# Antibody substitutions against a rhodanese-like protein

The target is a rhodanese-like domain-containing protein from a Gammaproteobacteria bacterium: MKYLLRNLLLIFGLIFSNHSLAEGSGKYLSPETVEGTESISLEQAKKMYAEGVTFIDVRSPRQYKKRHIAGAVHLYIKDAFTEQNLSKLGPKETALVIYCNGAHCSLSYKAAEKAVAWGYTNIKYYRDGFRAWRLDGNPLEYVMPK

The starting antibody Fv, with VH and VL each numbered sequentially: VH: QVQLVQSGAEVKKPGSSVKVSCKASGYTFSLYLLHWVRQAPGQGLEWMGWIFAAKGLTQYNEKFKGRVTITADKSTSTAYMELSSLRSEDTAVYYCARLSSRETYWGQGTTVTVSS VL: DIQMTQSPSSLSASVGDRVTITCKASQNIFDDLAWYQQKPGKAPKSLISSASRLQSGVPSRFSGSGSGTDFTLTISSLQPEDFATYFCQQSFSLPFTFGQGTKVEIK

Here is the predicted structure of the unmutated complex.
């Protein structure tokens, strides 16, 4: 009973966001497409990775440091994902794959929208993200525990 | 159909090196991780490392630091595992494997015996 | 390294028996656990991935459950071909580690 009251106060503070959370995390799905980008599958992402296309991990520092797609550039959506930092990766025609944890994660969708708004013309929206990449047995970098 | 075919058994002296090969067929070799795992007699399995041939990326178990080198030749779809400074406790069956949550494929194993 | 501890080390069972094997991780590995079967002189064969996902071609009498640190492989009705050694494996962090194995023998 007491935990329910604390949770209800949190939910009331985020009414329109809490409505989405109240339906459960398994019901939220990020958009399947992002205007101005190419939506890519796991198999397309694997081919692009092998060809040397840059992958951008927009997840939190904790998630990135724990493990990530091997060689992915970390640009956290809340701070480091900026036009200035993106420009360091090449001109606006550079192929860039943007990912987060998977279809239940909005961060890659939001990052892809920002990149298009900044004039990037070759953004690859990899919606299935890190979880699908990991489960398929593809290259990861890990932080070794002590 | 996916196949992983390994080189034959080896008998080695302590202090020497061994290089085991693993030839892949039935899939795009360079686009999948290839793992090396060993099993000492009567013991469990021990992960040694992996290679991603398309980019030449490797990861190793730190237990073997400085002694294991995993390489690949994309033109022949063949991976290699070289273990140096061999000791008697390196006596094991060495496997290559393609592992994922959907499908796994293992080589037949290569017995390496280290004895004086 | 994440230690994977299986119980029991061995067991004797009869055809038709329900067999339960447990695997305990030394820290939370979420669902990043696989089960393998190995017969003498043969390479391991994958049975279960992601704690509970049955691999293609594996009979439905095999099932996996658990998350976090405690995992179970169950064989609902043991068949003659199921006498083998079973291993769990974590893929949460490097190095990937295996349990010591559980040998299932004919009673």
């Amino acid at each position: 009973m007491k935990y329910l009251l604390r949770n209800l106060l949190l939910i009331f503070g985020l009414i329109f966001s809490n409505h989405s959370l109240a339906e459960g995390s398994g019901k939220y799905l990020s958009p399947e497409t992002v205007e101005g980008t190419e939506s890519i599958s796991l198999e397309q992402a694997k081919k692009m990775y092998a060809e040397g296309v840059t992958f951008i991990d927009v997840r939190s520092p904790r998630q990135y440091k724990k493990r990530h797609i091997a060689g992915a550039v970390h640009l956290y959506i809340k701070d480091a994902f900026t036009e200035q930092n993106l420009s360091k990766l090449g001109p606006k025609e550079t192929a860039l794959v943007i990912y987060c944890n998977g279809a239940h994660c909005s961060l890659s969708y939001k990052a892809a929208e920002k990149a298009v708004a900044w004039g990037y013309t070759n953004i690859k929206y990899y919606r299935d993200g890190f979880r699908a990449w990991r489960l398929d047995g593809n290259p990861l970098e890990y932080v070794m525990p002590k | 159909q996916v196949q992983l075919v390994q080189s034959g058994a080896e008998v080695k002296k302590p202090g020497s090196s061994v290089k085991v090969s693993c030839k892949a067929s039935g899939y795009t070799f360079s686009l999948y991780l290839l793992h090396w795992v060993r099993q000492a007699p009567g013991q469990g399995l021990e992960w040694m490392g992996w290679i991603f041939a398309a980019k030449g990326l490797t990861q190793y178990n730190e237990k073997f630091k400085g002694r294991v080198t995993i390489t690949a030749d994309k033109s022949t779809s063949t991976a290699y595992m070289e273990l140096s400074s061999l000791r008697s406790e390196d006596t094991a069956v060495y496997y290559c494997a393609r592992l994922s949550s959907r499908e796994t494929y293992w080589g037949q194993g290569t017995t390496v015996t280290v004895s004086s | 390294d994440i230690q994977m501890t299986q119980s029991p080390s061995s067991l004797s069972a009869s055809v038709g028996d329900r067999v339960t094997i447990t695997c305990k991780a030394s820290q939370n590995i979420f669902d990043d656990l696989a089960w393998y079967q190995q017969k003498p002189g043969k390479a391991p064969k994958s049975l279960i991935s992601s704690a509970s996902r049955l691999q293609s071609g594996v009979p439905s009498r095999f099932s996996g459950s658990g998350s976090g640190t405690d995992f179970t492989l169950t064989i609902s009705s043991l068949q003659p071909e199921d006498f083998a050694t079973y291993f769990c494996q974590q893929s949460f962090s490097l190095p990937f580690t295996f349990g010591q194995g559980t040998k299932v023998e004919i009673k």

All structures and outcomes here are computed predictions, untested by experiment.

## VH F52→I / VL L94→F

Q: Is the VH F52→I / VL L94→F candidate predicted to hold onto the target as well as the starting antibody?

A: No, far less well. Originally, VH F52 rests against target Y49 and P139, and VL L94 against target Y142 and M144. The candidate cannot be placed reliably, and neither substitution can be blamed alone. The starting antibody remains the parent sequence.

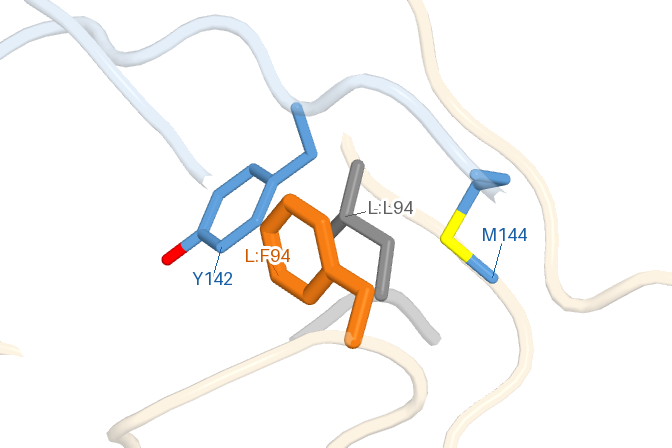
VL L94→F beside target Y142 and M144, with the old side chain gray, the new orange and target residues blue. In every panel, a dashed line is a polar contact in that particular model; the text goes by what most predictions agree on, which may be fewer bonds.

## VH L33→N / VL F92→Y

Q: Is predicted binding lower or higher after VH L33→N / VL F92→Y?

A: Much lower. VH N33 keeps leucine's contacts with target G137, N138 and P139, adding a hydrogen bond to the G137 backbone. VL Y92 retains the contact with target K66 and the backbone hydrogen bond to target R67, but stops packing against that arginine. Burying polar asparagine may be costly, though this pair cannot isolate the cause.

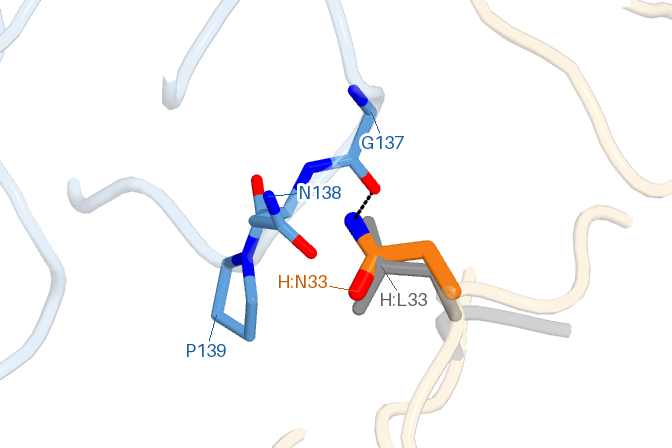
VH L33→N beside target G137, N138 and P139.

## VH S101→T

Q: Would VH S101→T be expected to bind more weakly than the parent sequence, or more strongly?

A: More weakly, most likely. In CDR-H3, both residues touch target L135 and make the same hydrogen bonds to its backbone, so the contacts leave the decline unexplained.

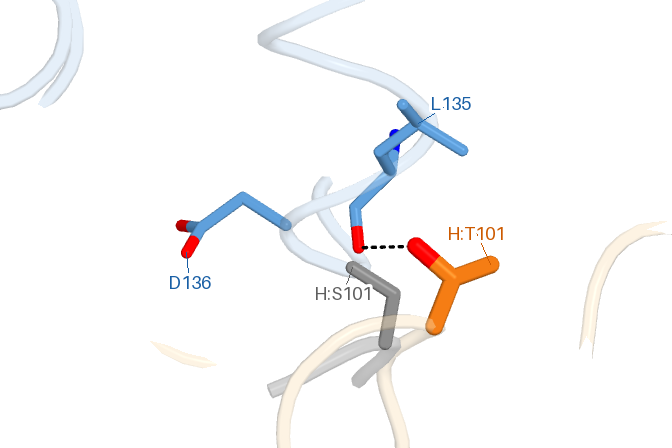
VH S101→T beside target L135 and D136.

## VH S101→R

Q: Does the modelled hold on the target survive VH S101→R?

A: No, it weakens greatly, and no dependable binding arrangement emerges. Serine sits against the backbone of target L135, where a long, charged arginine may not fit.

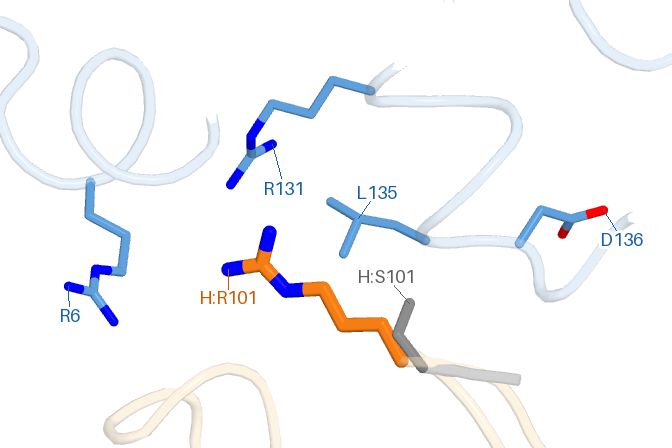
VH S101→R beside target R6, R131, L135 and D136.

## VH L31→P

Q: Does computed binding fall or rise with VH L31→P?

A: It falls sharply, leaving the antibody's placement uncertain. Leucine only grazes target K46, A50 and N138, so proline's constrained backbone may do its harm by reshaping CDR-H1.

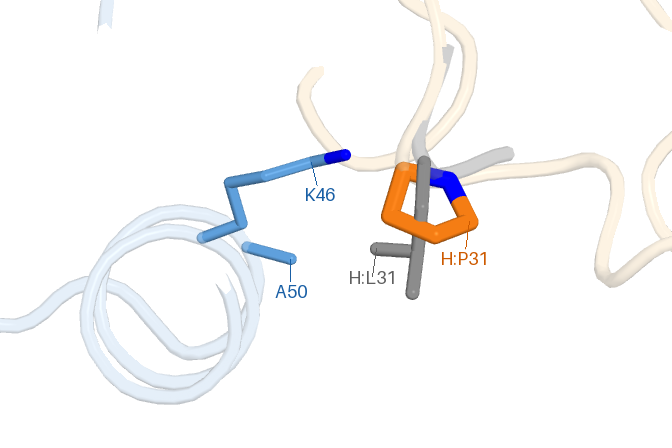
VH L31→P beside target K46 and A50.

## VH L33→R

Q: Should we expect weaker or stronger binding from VH L33→R?

A: Far weaker, most likely. Leucine lies against the target loop at G137, N138 and P139. Arginine yields no trustworthy complex, perhaps because this spot cannot accommodate its length and charge.

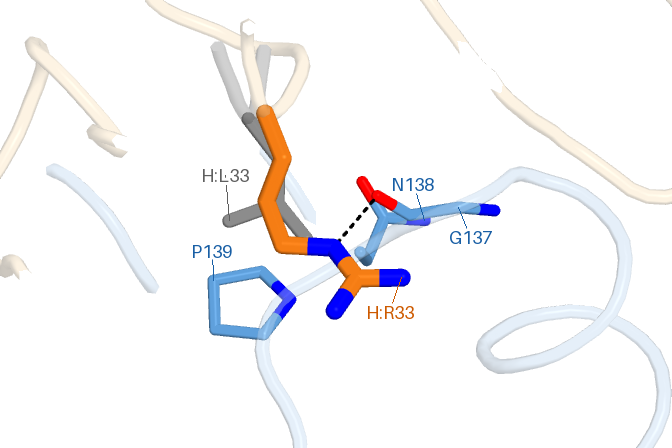
VH L33→R beside target G137, N138 and P139.

## VH F52→Y

Q: Is the VH F52→Y candidate predicted to hold on as well as before?

A: Yes, and even better, so it becomes the parent sequence. Both rings lie against target Y49 and P139. Tyrosine's hydroxyl may suit a partly exposed edge, but no new contact accounts for the gain.

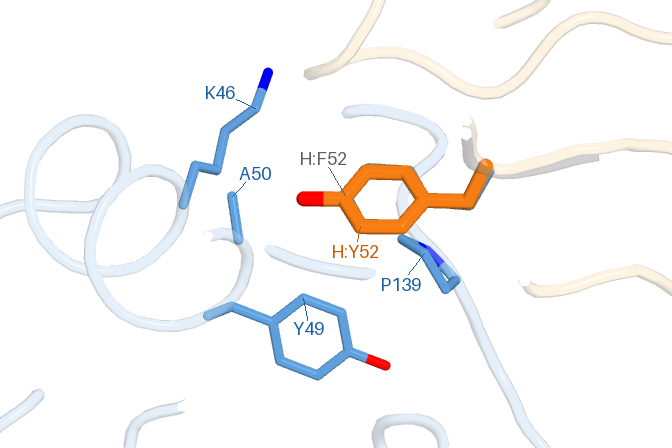
VH F52→Y beside target K46, Y49, A50 and P139.

## VH L57→V

Q: Is modelled binding lower or higher after VH L57→V?

A: Lower. Leucine reaches target Y49, whereas the shorter valine finds no lasting partner. VH W50 also loses target P139, and VL F92 its hydrogen bond to target R67. New contacts, from VH K55 to the target Y49 backbone and from VL F30 to target K66, apparently cannot compensate.

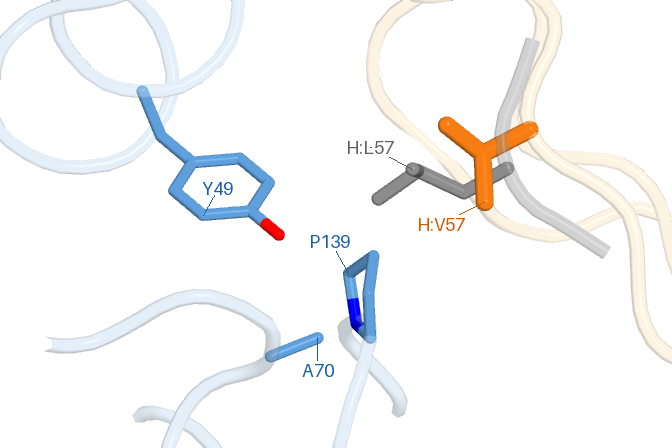
VH L57→V beside target Y49, A70 and P139.

## VH Y32→R

Q: Would VH Y32→R weaken or strengthen predicted binding?

A: Weaken it, most likely. Tyrosine just brushes target K46. Arginine forms a salt bridge with target D136 and a hydrogen bond to its backbone, but also brings positive charge near K46. Repulsion and the cost of shedding water may outweigh those bonds.

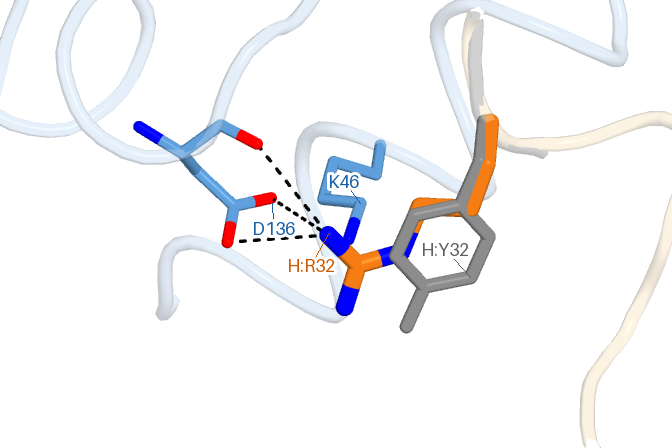
VH Y32→R beside target K46 and D136.

## VH Q59→I

Q: With VH Q59→I, is the computed grip as good as before?

A: No, it is weaker. Glutamine skims target L140, while isoleucine makes no consistent contact. VH L57 also loses target Y49, and VH R102 loses a salt bridge with target D136, suggesting that the disturbance spreads.

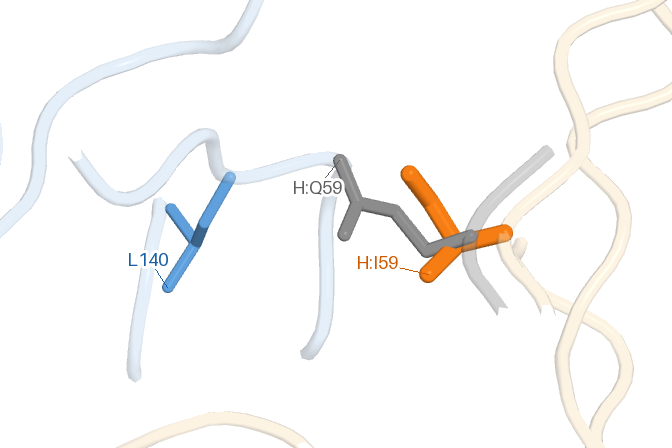
VH Q59→I beside target L140.

## VH L31→W

Q: Is predicted affinity lower or higher after VH L31→W?

A: Lower. Tryptophan settles against target K47 and A50, which leucine scarcely reaches, but VH K55 loses its own contact with that alanine. The bulky ring may gain its place at another residue's expense.

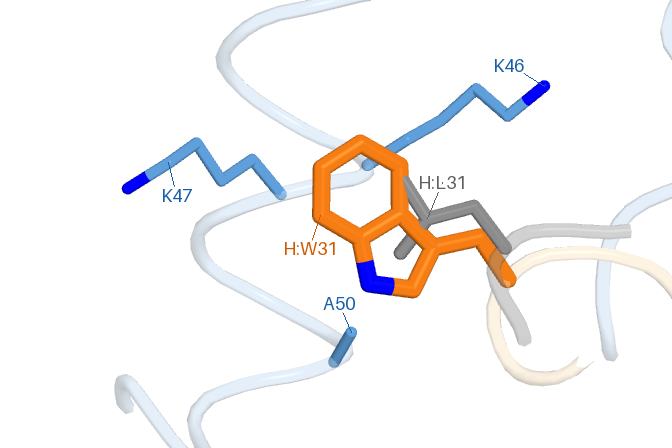
VH L31→W beside target K46, K47 and A50.

## VH Y52→L

Q: Would the VH Y52→L candidate bind more weakly or more strongly than the parent sequence?

A: Far more weakly, by prediction, with no reliable placement on the target. Leucine is hydrophobic but lacks a flat aromatic face, which target Y49 and P139 seem to favor.

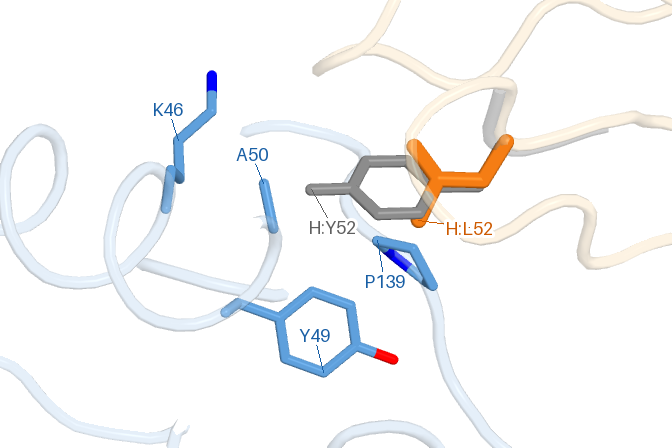
VH Y52→L beside target K46, Y49, A50 and P139.

## VL F92→Y

Q: Does VL F92→Y alone preserve the modelled hold on the target?

A: Yes, and improves it, so it joins the parent sequence. Tyrosine stays against target K66 but gives up the packing and backbone hydrogen bond with target R67, so the contacts do not explain the gain. The result points toward VH L33→N as the liability in the earlier pair, although the parent sequence has since changed.

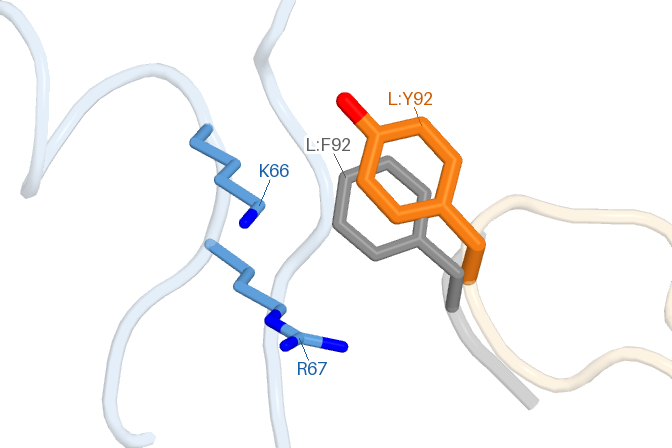
VL F92→Y beside target K66 and R67.

## VH K55→R

Q: Is computed binding lower or higher after VH K55→R?

A: Neither; it is essentially the same, and lysine stays. Both long, positive side chains lie against target Y49 and A50. Arginine adds a hydrogen bond to the Y49 backbone, VH Y52 reaches target A50, and VH S101 gains a hydrogen bond to the target L135 backbone, all without evident benefit.

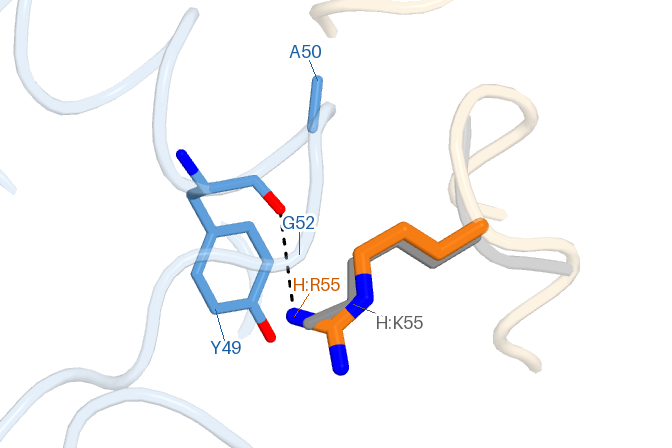
VH K55→R beside target Y49, A50 and G52.

## VH R102→Y / VL L94→P

Q: Should we expect weaker or stronger binding from VH R102→Y / VL L94→P?

A: Stronger, most likely, and both are kept. VH R102 only brushes target L135, whereas tyrosine lies against L135 and D136. VL P94 preserves leucine's contact with target Y142, and VL Y92 now reaches target R67. Broader packing plausibly helps, but neither substitution is tested alone.

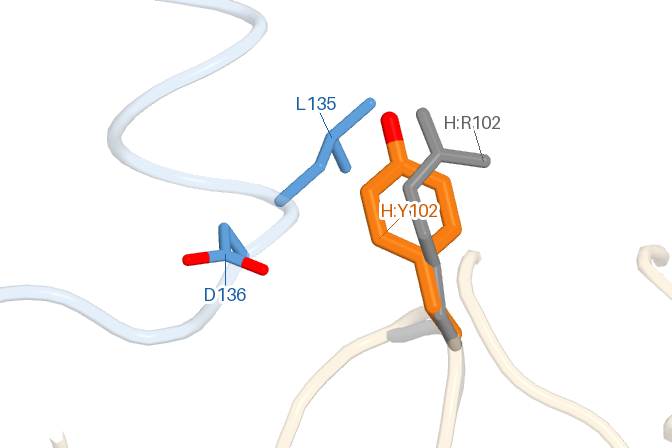
VH R102→Y beside target L135 and D136.

## The resulting antibody

The best design carries VH F52→Y / VH R102→Y / VL F92→Y / VL L94→P. It has a confidently modelled interface and is predicted to bind far better than the starting antibody.

Its sequence: VH: QVQLVQSGAEVKKPGSSVKVSCKASGYTFSLYLLHWVRQAPGQGLEWMGWIYAAKGLTQYNEKFKGRVTITADKSTSTAYMELSSLRSEDTAVYYCARLSSYETYWGQGTTVTVSS VL: DIQMTQSPSSLSASVGDRVTITCKASQNIFDDLAWYQQKPGKAPKSLISSASRLQSGVPSRFSGSGSGTDFTLTISSLQPEDFATYFCQQSYSPPFTFGQGTKVEIK

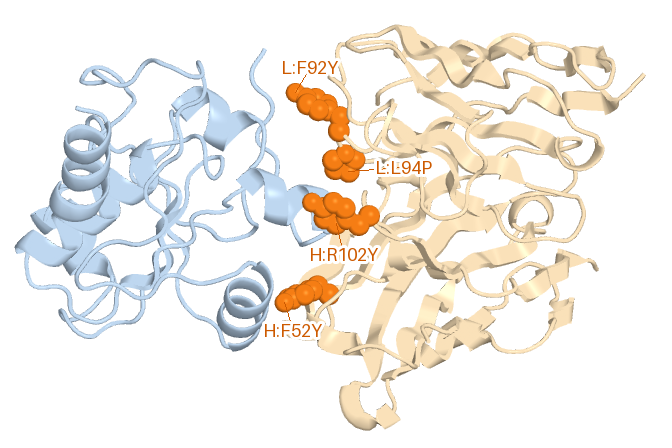
The whole final complex, with the target pale blue, the antibody pale orange and side chains that differ from the start as orange spheres.

## What this target wants

The predictions favor an aromatic ring at VH 52, preferably tyrosine, against target Y49 and P139, supported by VH W50, A54, L57 and either lysine or arginine at VH 55. They favor leucine at VH 33 against the target's G137–P139 loop, and a small serine at VH 101 beside the target L135 backbone.

Tyrosine is preferred at VL 92, beside target K66 and R67. VH Y102, on target L135 and D136, and VL P94, on target Y142, are favored as a pair. VL F96 also meets Y142, and acidic VL D32 pairs with target R67 and R134, though neither antibody position is varied.

The predictions discourage arginine at VH 32, 33 or 101, proline or tryptophan at VH 31, and removing the ring at VH 52. They also disfavor the β-branched residues tried at VH 57, 59 and 101. An added contact is no guarantee of better predicted binding, especially when it brings like charges together or costs a contact elsewhere.